Researcher: The target is a lipoyl-binding domain-containing protein from Bacillaceae, possibly just one domain of it, and the binder is an antibody Fv, numbered sequentially along each chain.

Target: MEHDEIITSPYHGIIKEIIIKENAKIDEGEPLFIIQTLTGENKAIKVGIRGSVQSIEVQVGDEVIPGMVLTYVKDESFIV

Starting design: VH: QITLKESGPTLVKPTQTLTLTCTFSGFSLSEGAGGVSWIRQPPGKALEWLASIYADDLKSYNPSLKSRLTVTKDTSKNQVVLTMTNMDPVDTATYYCAREYWLAFDYWGQGTLVTVSS VL: DIQMTQSPSSLSTSVGDRVTITCRASQDVDDLLAWYQQKPGKAPKLLIYDADKLQSGVASRFSGSGSGTDFTFTISSLQPEDVATYFCQQGYITASTFGQGTKLEIK

Here is the predicted structure of the unmutated complex.
Amino acid sequence: MEHDEIITSPYHGIIKEIIIKENAKIDEGEPLFIIQTLTGENKAIKVGIRGSVQSIEVQVGDEVIPGMVLTYVKDESFIV
Amino acid sequence: QITLKESGPTLVKPTQTLTLTCTFSGFSLSEGAGGVSWIRQPPGKALEWLASIYADDLKSYNPSLKSRLTVTKDTSKNQVVLTMTNMDPVDTATYYCAREYWLAFDYWGQGTLVTVSS
Amino acid sequence: DIQMTQSPSSLSTSVGDRVTITCRASQDVDDLLAWYQQKPGKAPKLLIYDADKLQSGVASRFSGSGSGTDFTFTISSLQPEDVATYFCQQGYITASTFGQGTKLEIK
Repeated sequence: MEHDEIITSPYHGIIKEIIIKENAKIDEGEPLFIIQTLTGENKAIKVGIRGSVQSIEVQVGDEVIPGMVLTYVKDESFIV
Repeated sequence: QITLKESGPTLVKPTQTLTLTCTFSGFSLSEGAGGVSWIRQPPGKALEWLASIYADDLKSYNPSLKSRLTVTKDTSKNQVVLTMTNMDPVDTATYYCAREYWLAFDYWGQGTLVTVSS
Repeated sequence: DIQMTQSPSSLSTSVGDRVTITCRASQDVDDLLAWYQQKPGKAPKLLIYDADKLQSGVASRFSGSGSGTDFTFTISSLQPEDVATYFCQQGYITASTFGQGTKLEIK
């Protein structure tokens, strides 16, 4: 997939919310996921690109660790 | 569009168990966006979050009340049920169900006043 | 638990005035703060989420700012229908907690 960005988890935790859907458009700074850490903190996963969601690799309730793939986003930042 | 409504008894006696049902429409807990939360408000006081339930039966509870609370769902009926044991007059409050989205509560039911009294 | 302290507890001002309400968290809550409006006998209505994002269908005179521990809610030009109690709420750590509220009146 040309120009796809791989969005990974920076945290060890549980997927609490998935804000995006496949094929949805996203803007820079919008949240994609909420991950609850093992200490109970809620972390929003956001990206600095505009694009479209290609696929979502996790579901609510999944345990994730740093580096696990959450989603692929086609980068469209230079498309108006 | 998105609506939620609380139902259940409006009067309970001390020590009894309260059971409240939230019936919602316009969204589903079978998808990964958001959850349903229970929040109460004693008369003239701040709101207090009680419990939340998400897709795949993921749940969370207010730690100070956890031993008294159970939240369950019936996704086919779009319902969430809160059970709160050992009710006391200090638990008198308006009980709301709300949709949790992006860690905020964007749609609320009208609330139901539950009075705990002899 | 994270305590949310609002200031002022009540405020009386005139139509057209700028209104400012503050919320202080007892610890860092990132940007995970929301503002609600509640009228007597009604459920709260979400106005602002993620500190500064306007909820769909909410008038543009409402805004929010801040991060970490200090947050501000603003009504740029007070309207008669804005008479209500306003609350902040943190979603950063369980249990989610609410401010005690600020009662806004028109003199």

Where is the site?

Modeller: Mostly on target strands, around Ile14 to Ile18 and Gly40 to Ala44, with nearby loop residues such as Lys46 and Val60. Every structure here is computed, and every verdict on binding comes from those models, without measurement.

Researcher: What does heavy-chain Leu103Asp + light-chain Asp30Leu + Tyr92Lys do?

Modeller: Heavy-chain Leu103 rests against target Lys16, Ile34 and Asn42. Light-chain Asp30 grazes target Lys43, while Tyr92 contacts target Glu41 and hydrogen-bonds to Asn42 and Lys43. Predicted binding is greatly reduced from the start, with no reliable placement of the antibody. Putting a charge beside Ile34 may be costly, but the substitutions cannot be judged separately.

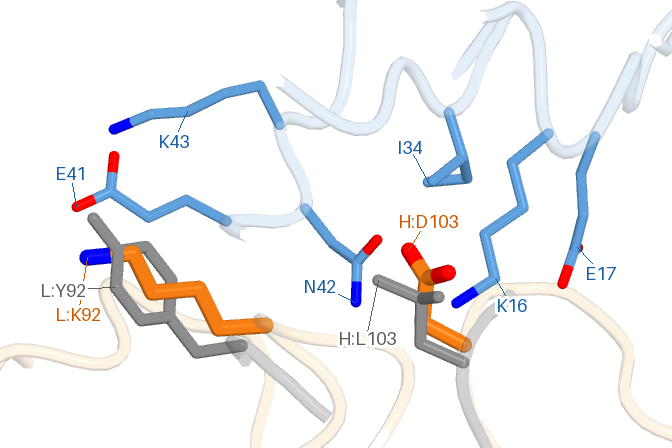
Heavy-chain Leu103Asp + light-chain Tyr92Lys are overlaid on the earlier pose, old side chains gray and new ones orange, with target residues including Lys16, Ile34 and Asn42 in blue. In every panel, a dashed line is a polar contact in that particular model; the discussion ignores those that don't recur across predictions.

Researcher: And light-chain Val29Ile + Leu32Asp + Ser96Thr?

Modeller: Val29 and Ser96 have no consistent target contact, and Leu32 only brushes target Asn42. The calculation disfavors this design against the start. Its binding geometry is too uncertain to show why.

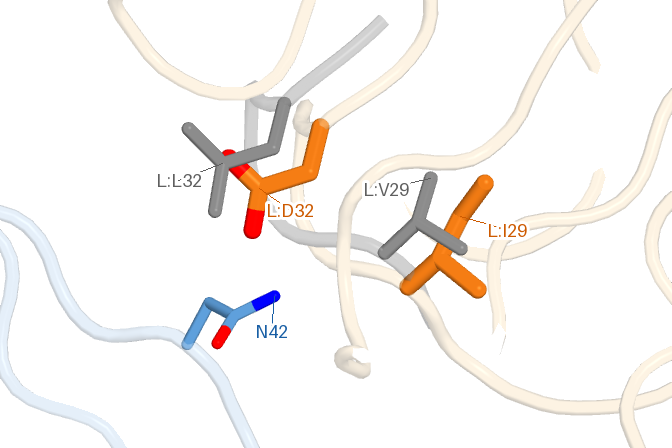
Light-chain Val29Ile + Leu32Asp appear with target Asn42.

Researcher: What about heavy-chain Ala33Phe?

Modeller: Ala33 lightly touches target Ile18. The substitution is predicted to be tolerated, and the start remains the current lead. The ring reaches target Lys21, but light-chain Ile93 loses contact with target Gly40 and Glu41, perhaps offsetting that gain.

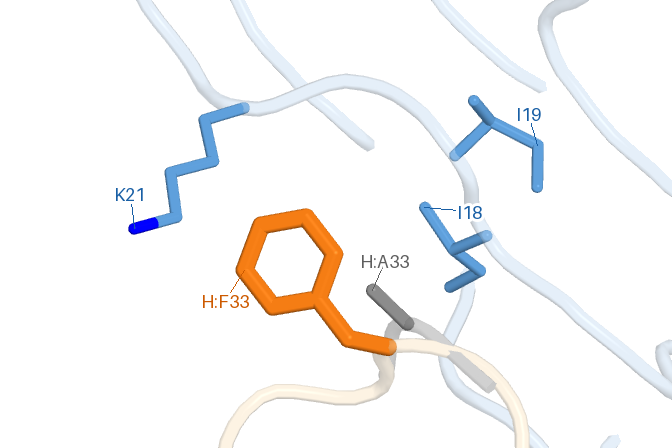
Heavy-chain Ala33Phe is shown with target Ile18, Ile19 and Lys21.

Researcher: How does heavy-chain Glu100Leu + light-chain Gly91Tyr + Tyr92Ser fare?

Modeller: Heavy-chain Glu100 forms a salt bridge with target Lys16, though it lies near the like-charged Glu17. Light-chain Gly91 and Tyr92 both hydrogen-bond through their backbones to target Asn42. Predicted affinity decreases sharply, and no dependable complex emerges. Removing the salt bridge and crowding the glycine position are both plausible causes.

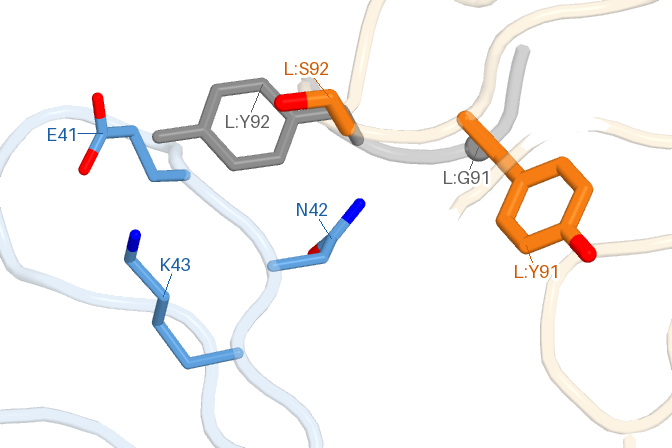
Light-chain Gly91Tyr + Tyr92Ser are drawn with target Glu41, Asn42 and Lys43.

Researcher: And heavy-chain Tyr54Lys + Leu103Gly + light-chain Thr94Leu?

Modeller: Heavy-chain Tyr54 hydrogen-bonds to target Lys16, which Leu103 also contacts, and light-chain Thr94 hydrogen-bonds to target Gln36. The combination is predicted to be severely damaging. Its contacts are unresolved, but lysine could repel Lys16, glycine could leave a cavity, and leucine lacks threonine's hydroxyl.

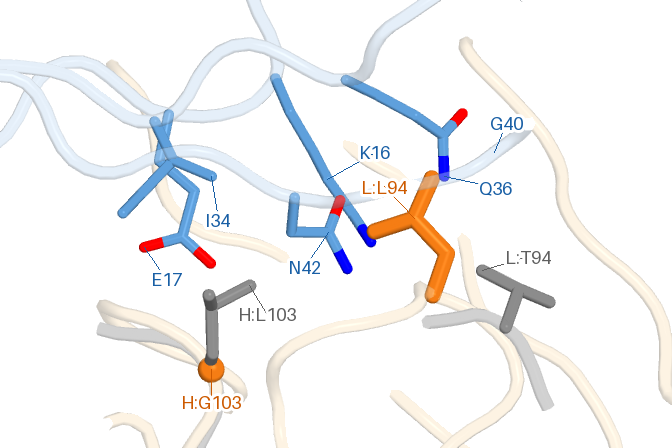
Heavy-chain Leu103Gly + light-chain Thr94Leu are overlaid on the earlier pose, with target Lys16, Ile34, Gln36 and Asn42.

Researcher: What does heavy-chain Glu31Asp do?

Modeller: Glu31, in CDR-H1, just reaches target Lys21. Predicted binding is improved, and this design becomes the current lead. Aspartate keeps the charge on a shorter side chain and touches Lys21 just as lightly, so the contacts do not explain the gain.

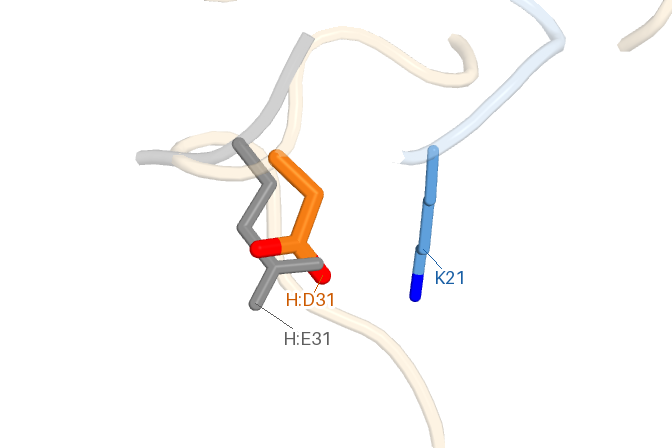
Heavy-chain Glu31Asp appears with target Lys21.

Researcher: What about light-chain Ile93Ser?

Modeller: Ile93, in CDR-L3, lies against target Gly40 and Glu41. The calculation favors the substitution, so it joins the current lead. Serine only skims target Gly40 and Asn42. Elsewhere, light-chain Asp31 gains a salt bridge to target Lys46 and light-chain Thr94 settles against target Gln36, although light-chain Tyr92 loses some hydrogen bonding to Asn42. A smaller, polar residue may let the light chain seat better.

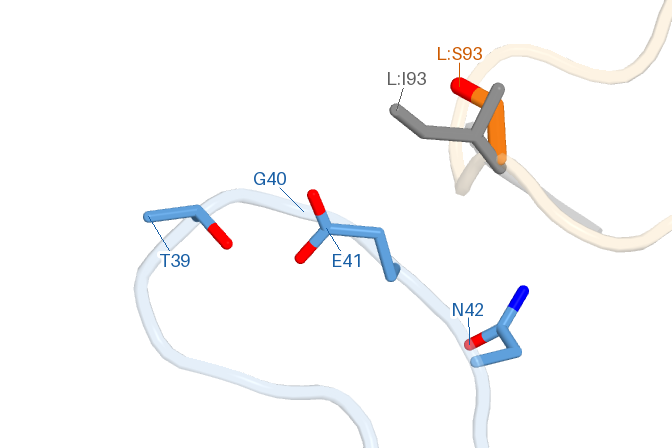
Light-chain Ile93Ser is shown with target Gly40, Glu41 and Asn42.

Researcher: And heavy-chain Ala33Tyr?

Modeller: Ala33 now grazes target Glu17, Ile18 and Ile19. Predicted affinity decreases. Tyrosine reaches target Lys21, as the tolerated phenylalanine does, so bulk alone is a poor explanation. The hydroxyl or the changed lead may matter, but the contacts do not settle it.

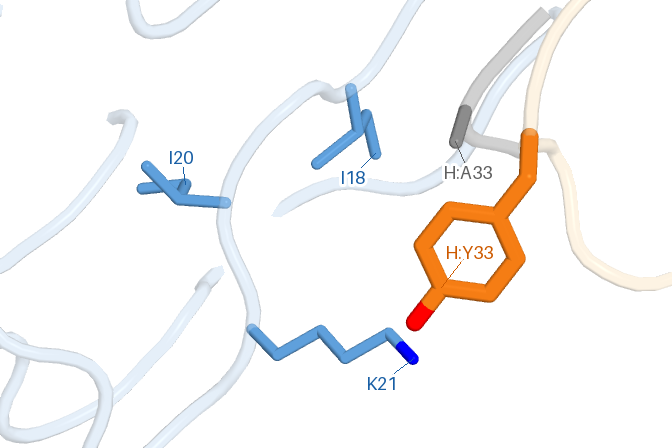
Heavy-chain Ala33Tyr is drawn with target Ile18, Ile20 and Lys21.

Researcher: How does heavy-chain Ser60Asn + Tyr101His + light-chain Leu32Tyr fare?

Modeller: Heavy-chain Ser60 has no lasting contact, and Tyr101 leans on target Ile19. Light-chain Leu32 brushes target Asn42 and Ala44. The set is predicted to be advantageous, and all three enter the current lead.

Heavy-chain Asn60 hydrogen-bonds to target Gln36, and His101 to target Glu17 while still touching Ile19. Light-chain Tyr32 covers target Lys43 and Ala44 and hydrogen-bonds to the latter's backbone. Heavy-chain Glu100 is no longer close to target Glu17, though heavy-chain Trp102 loses contact with target Phe33 and Ile34. Giving the target's polar groups partners probably helps, but no single substitution can take the credit.

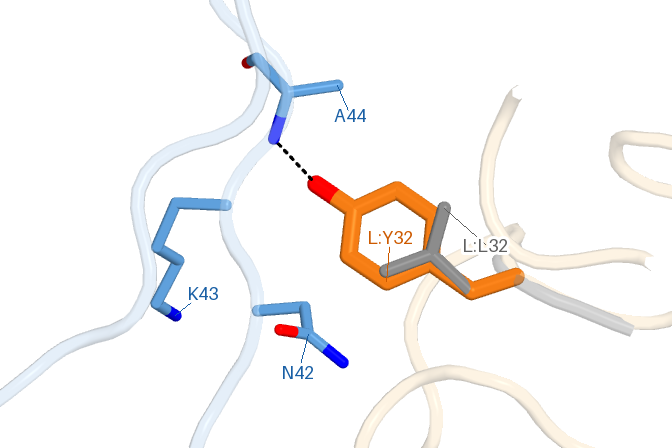
Light-chain Leu32Tyr appears with target Asn42, Lys43 and Ala44.

Researcher: What does heavy-chain Asp56Gln do?

Modeller: Asp56, in CDR-H2, has only glancing contact with target Val60 and Gly61. Predicted binding is essentially unchanged, so the current lead stays. Heavy-chain Gln56 and Leu58 both come to rest on Val60, which apparently adds little.

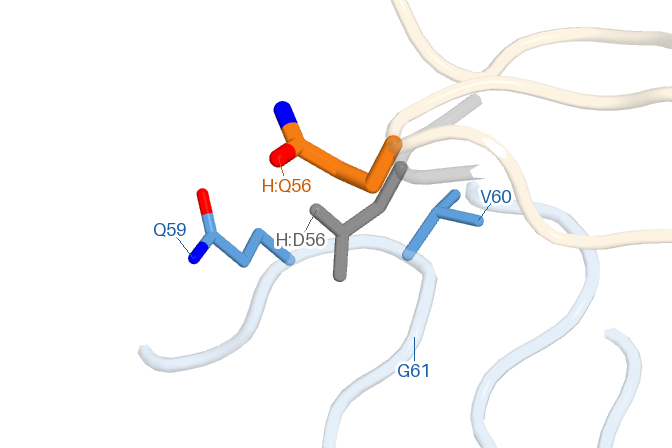
Heavy-chain Asp56Gln is shown with target Gln59, Val60 and Gly61.

Researcher: And heavy-chain Leu58Ile?

Modeller: Leu58 sits against target Ile14 and Lys16. The substitution is predicted to be tolerated, but is not carried forward. Isoleucine, branching nearer the backbone, only skims these and nearby residues, and heavy-chain Glu100 loses its salt bridge to Lys16. The contacts do not explain why this costs so little.

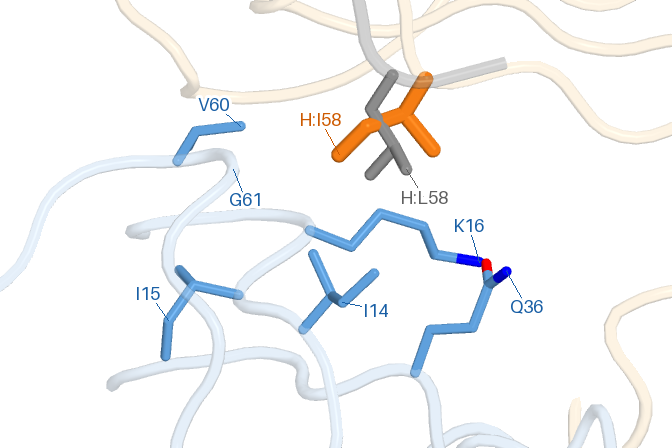
Heavy-chain Leu58Ile is drawn with target residues including Ile14, Lys16 and Val60.

Researcher: What about heavy-chain Gly32Tyr?

Modeller: Gly32 makes a backbone-to-backbone hydrogen bond with target Ile18. This design is disfavored by the calculation. The bond survives, and the ring adds contact with target Ile18 and Lys21, so the cause is not evident there. The loop may need a backbone shape that glycine adopts more easily.

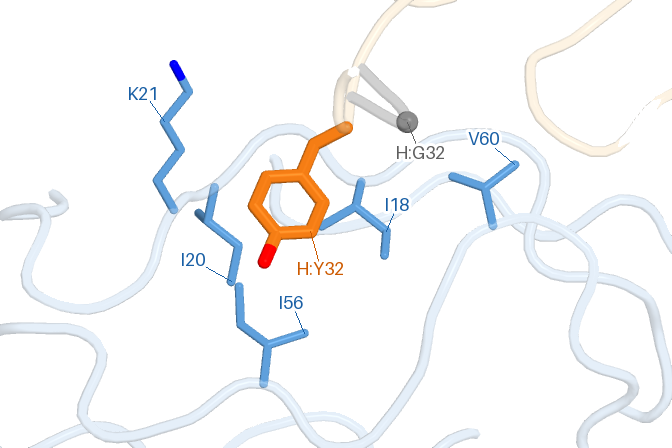
Heavy-chain Gly32Tyr appears with target Ile18, Lys21 and their neighbors.

Researcher: How does heavy-chain Ala55Ser + light-chain Tyr92Phe + Ser93Ile fare?

Modeller: Heavy-chain Ala55 touches target Val60. Light-chain Tyr92 lies on target Glu41, and in the current lead both Tyr92 and Ser93 make backbone hydrogen bonds to target Asn42. Predicted binding is reduced. Ser55 and Phe92 keep the old contacts, and heavy-chain Leu58 gains Val60, but Ile93 trades its bond for contact with Glu41. Restoring isoleucine is the likeliest cause, since the opposite substitution alone is favored, though the others may contribute.

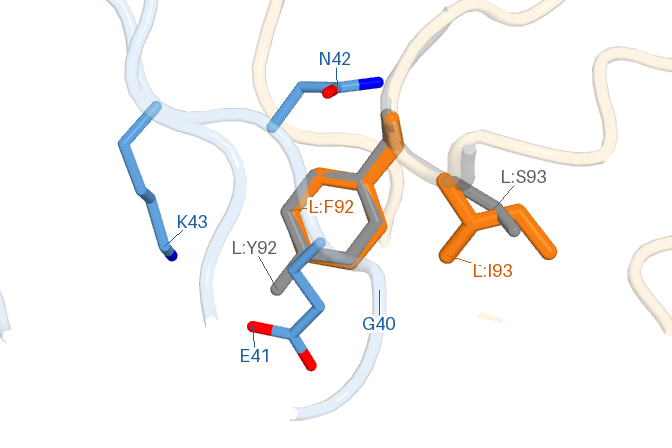
Light-chain Tyr92Phe + Ser93Ile are shown with target Gly40 through Lys43.

Researcher: And heavy-chain Gly32Arg + Leu103Val + light-chain Thr94Phe?

Modeller: Heavy-chain Gly32 bonds to target Ile18, and Leu103 contacts target Ile34 and Asn42. Light-chain Thr94 touches target Gln36 and hydrogen-bonds to Gly40 through both backbone and hydroxyl. Together the substitutions are predicted to be damaging. Arg32 gains a salt bridge to target Glu22 and touches Ile18 and Val60, but loses the backbone bond. Val103 no longer reaches Ile34, and Phe94 lacks the hydroxyl bond. Any of these losses could outweigh the new contacts.

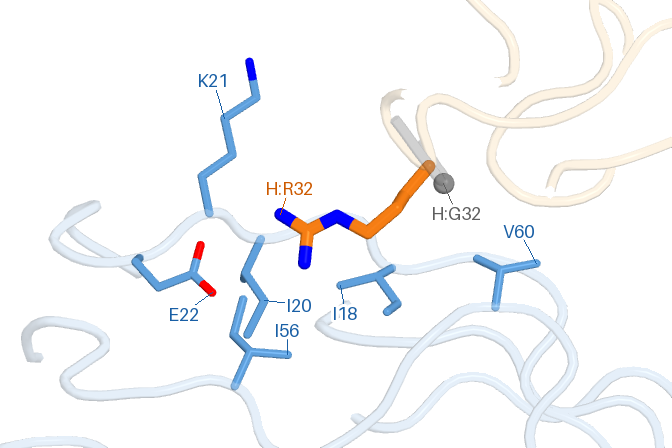
Heavy-chain Gly32Arg is drawn with target Ile18, Glu22 and Val60.

Researcher: What does heavy-chain Asp56Glu do?

Modeller: Asp56 still grazes target Val60 and Gly61. Predicted affinity stays about level, and the current lead is retained. The longer side chain meets target Gln59 and Val60, heavy-chain Leu58 also reaches Val60, and heavy-chain Asp31 forms a salt bridge with target Lys21. As with glutamine, extra contact here seems to matter little.

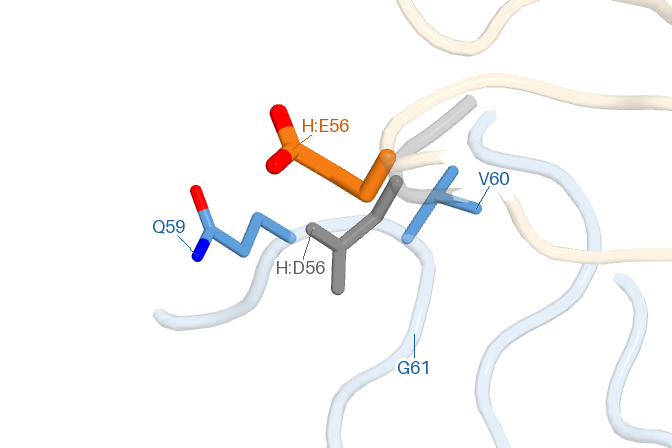
Heavy-chain Asp56Glu appears with target Gln59, Val60 and Gly61.

Researcher: Which design is best overall?

Modeller: The one carrying heavy-chain Glu31Asp + Ser60Asn + Tyr101His and light-chain Leu32Tyr + Ile93Ser. Its predicted binding is greatly improved over the start, and its interface is modelled with confidence.

Its sequence: VH: QITLKESGPTLVKPTQTLTLTCTFSGFSLSDGAGGVSWIRQPPGKALEWLASIYADDLKNYNPSLKSRLTVTKDTSKNQVVLTMTNMDPVDTATYYCAREHWLAFDYWGQGTLVTVSS VL: DIQMTQSPSSLSTSVGDRVTITCRASQDVDDYLAWYQQKPGKAPKLLIYDADKLQSGVASRFSGSGSGTDFTFTISSLQPEDVATYFCQQGYSTASTFGQGTKLEIK

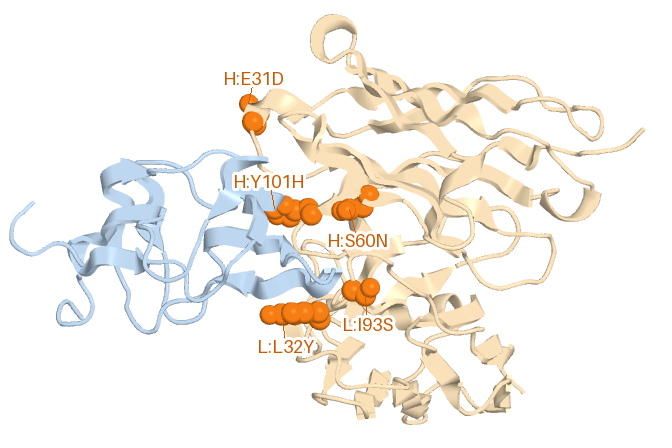
The whole final complex shows the target in pale blue and the binder in pale orange, with side chains that differ from the start as orange spheres.

Researcher: So what does this target want from a binder?

Modeller: On the heavy chain, the predictions favor Tyr54 and an acidic Glu100 around target Lys16, a hydrophobic Leu103 long enough to reach target Ile34, and an aromatic Trp102 against target Ile19 and Pro31. They also favor Gly32 for the backbone bond to target Ile18, with the shorter acid, Asp31, beside it.

On the light chain, they favor backbone bonds from positions 91 to 93 to target Asn42, with glycine at 91, an aromatic ring at 92 and a small serine at 93. Thr94 supplies a hydroxyl for target Gly40, and Asp50 a countercharge for target Lys46. The hydrogen-bonding side chains of light-chain Tyr32 and heavy-chain Asn60 and His101 are favored as a group.

The predictions argue against bulk at heavy-chain 32 and tyrosine at heavy-chain 33. They also disfavor shrinking or charging heavy-chain 103, and stripping the ring from light-chain 92 or the hydroxyl from light-chain 94, although that evidence comes only from combined substitutions. Heavy-chain 56 and 58 accept similar side chains without predicted gain, and added contact alone is no reason to keep a substitution.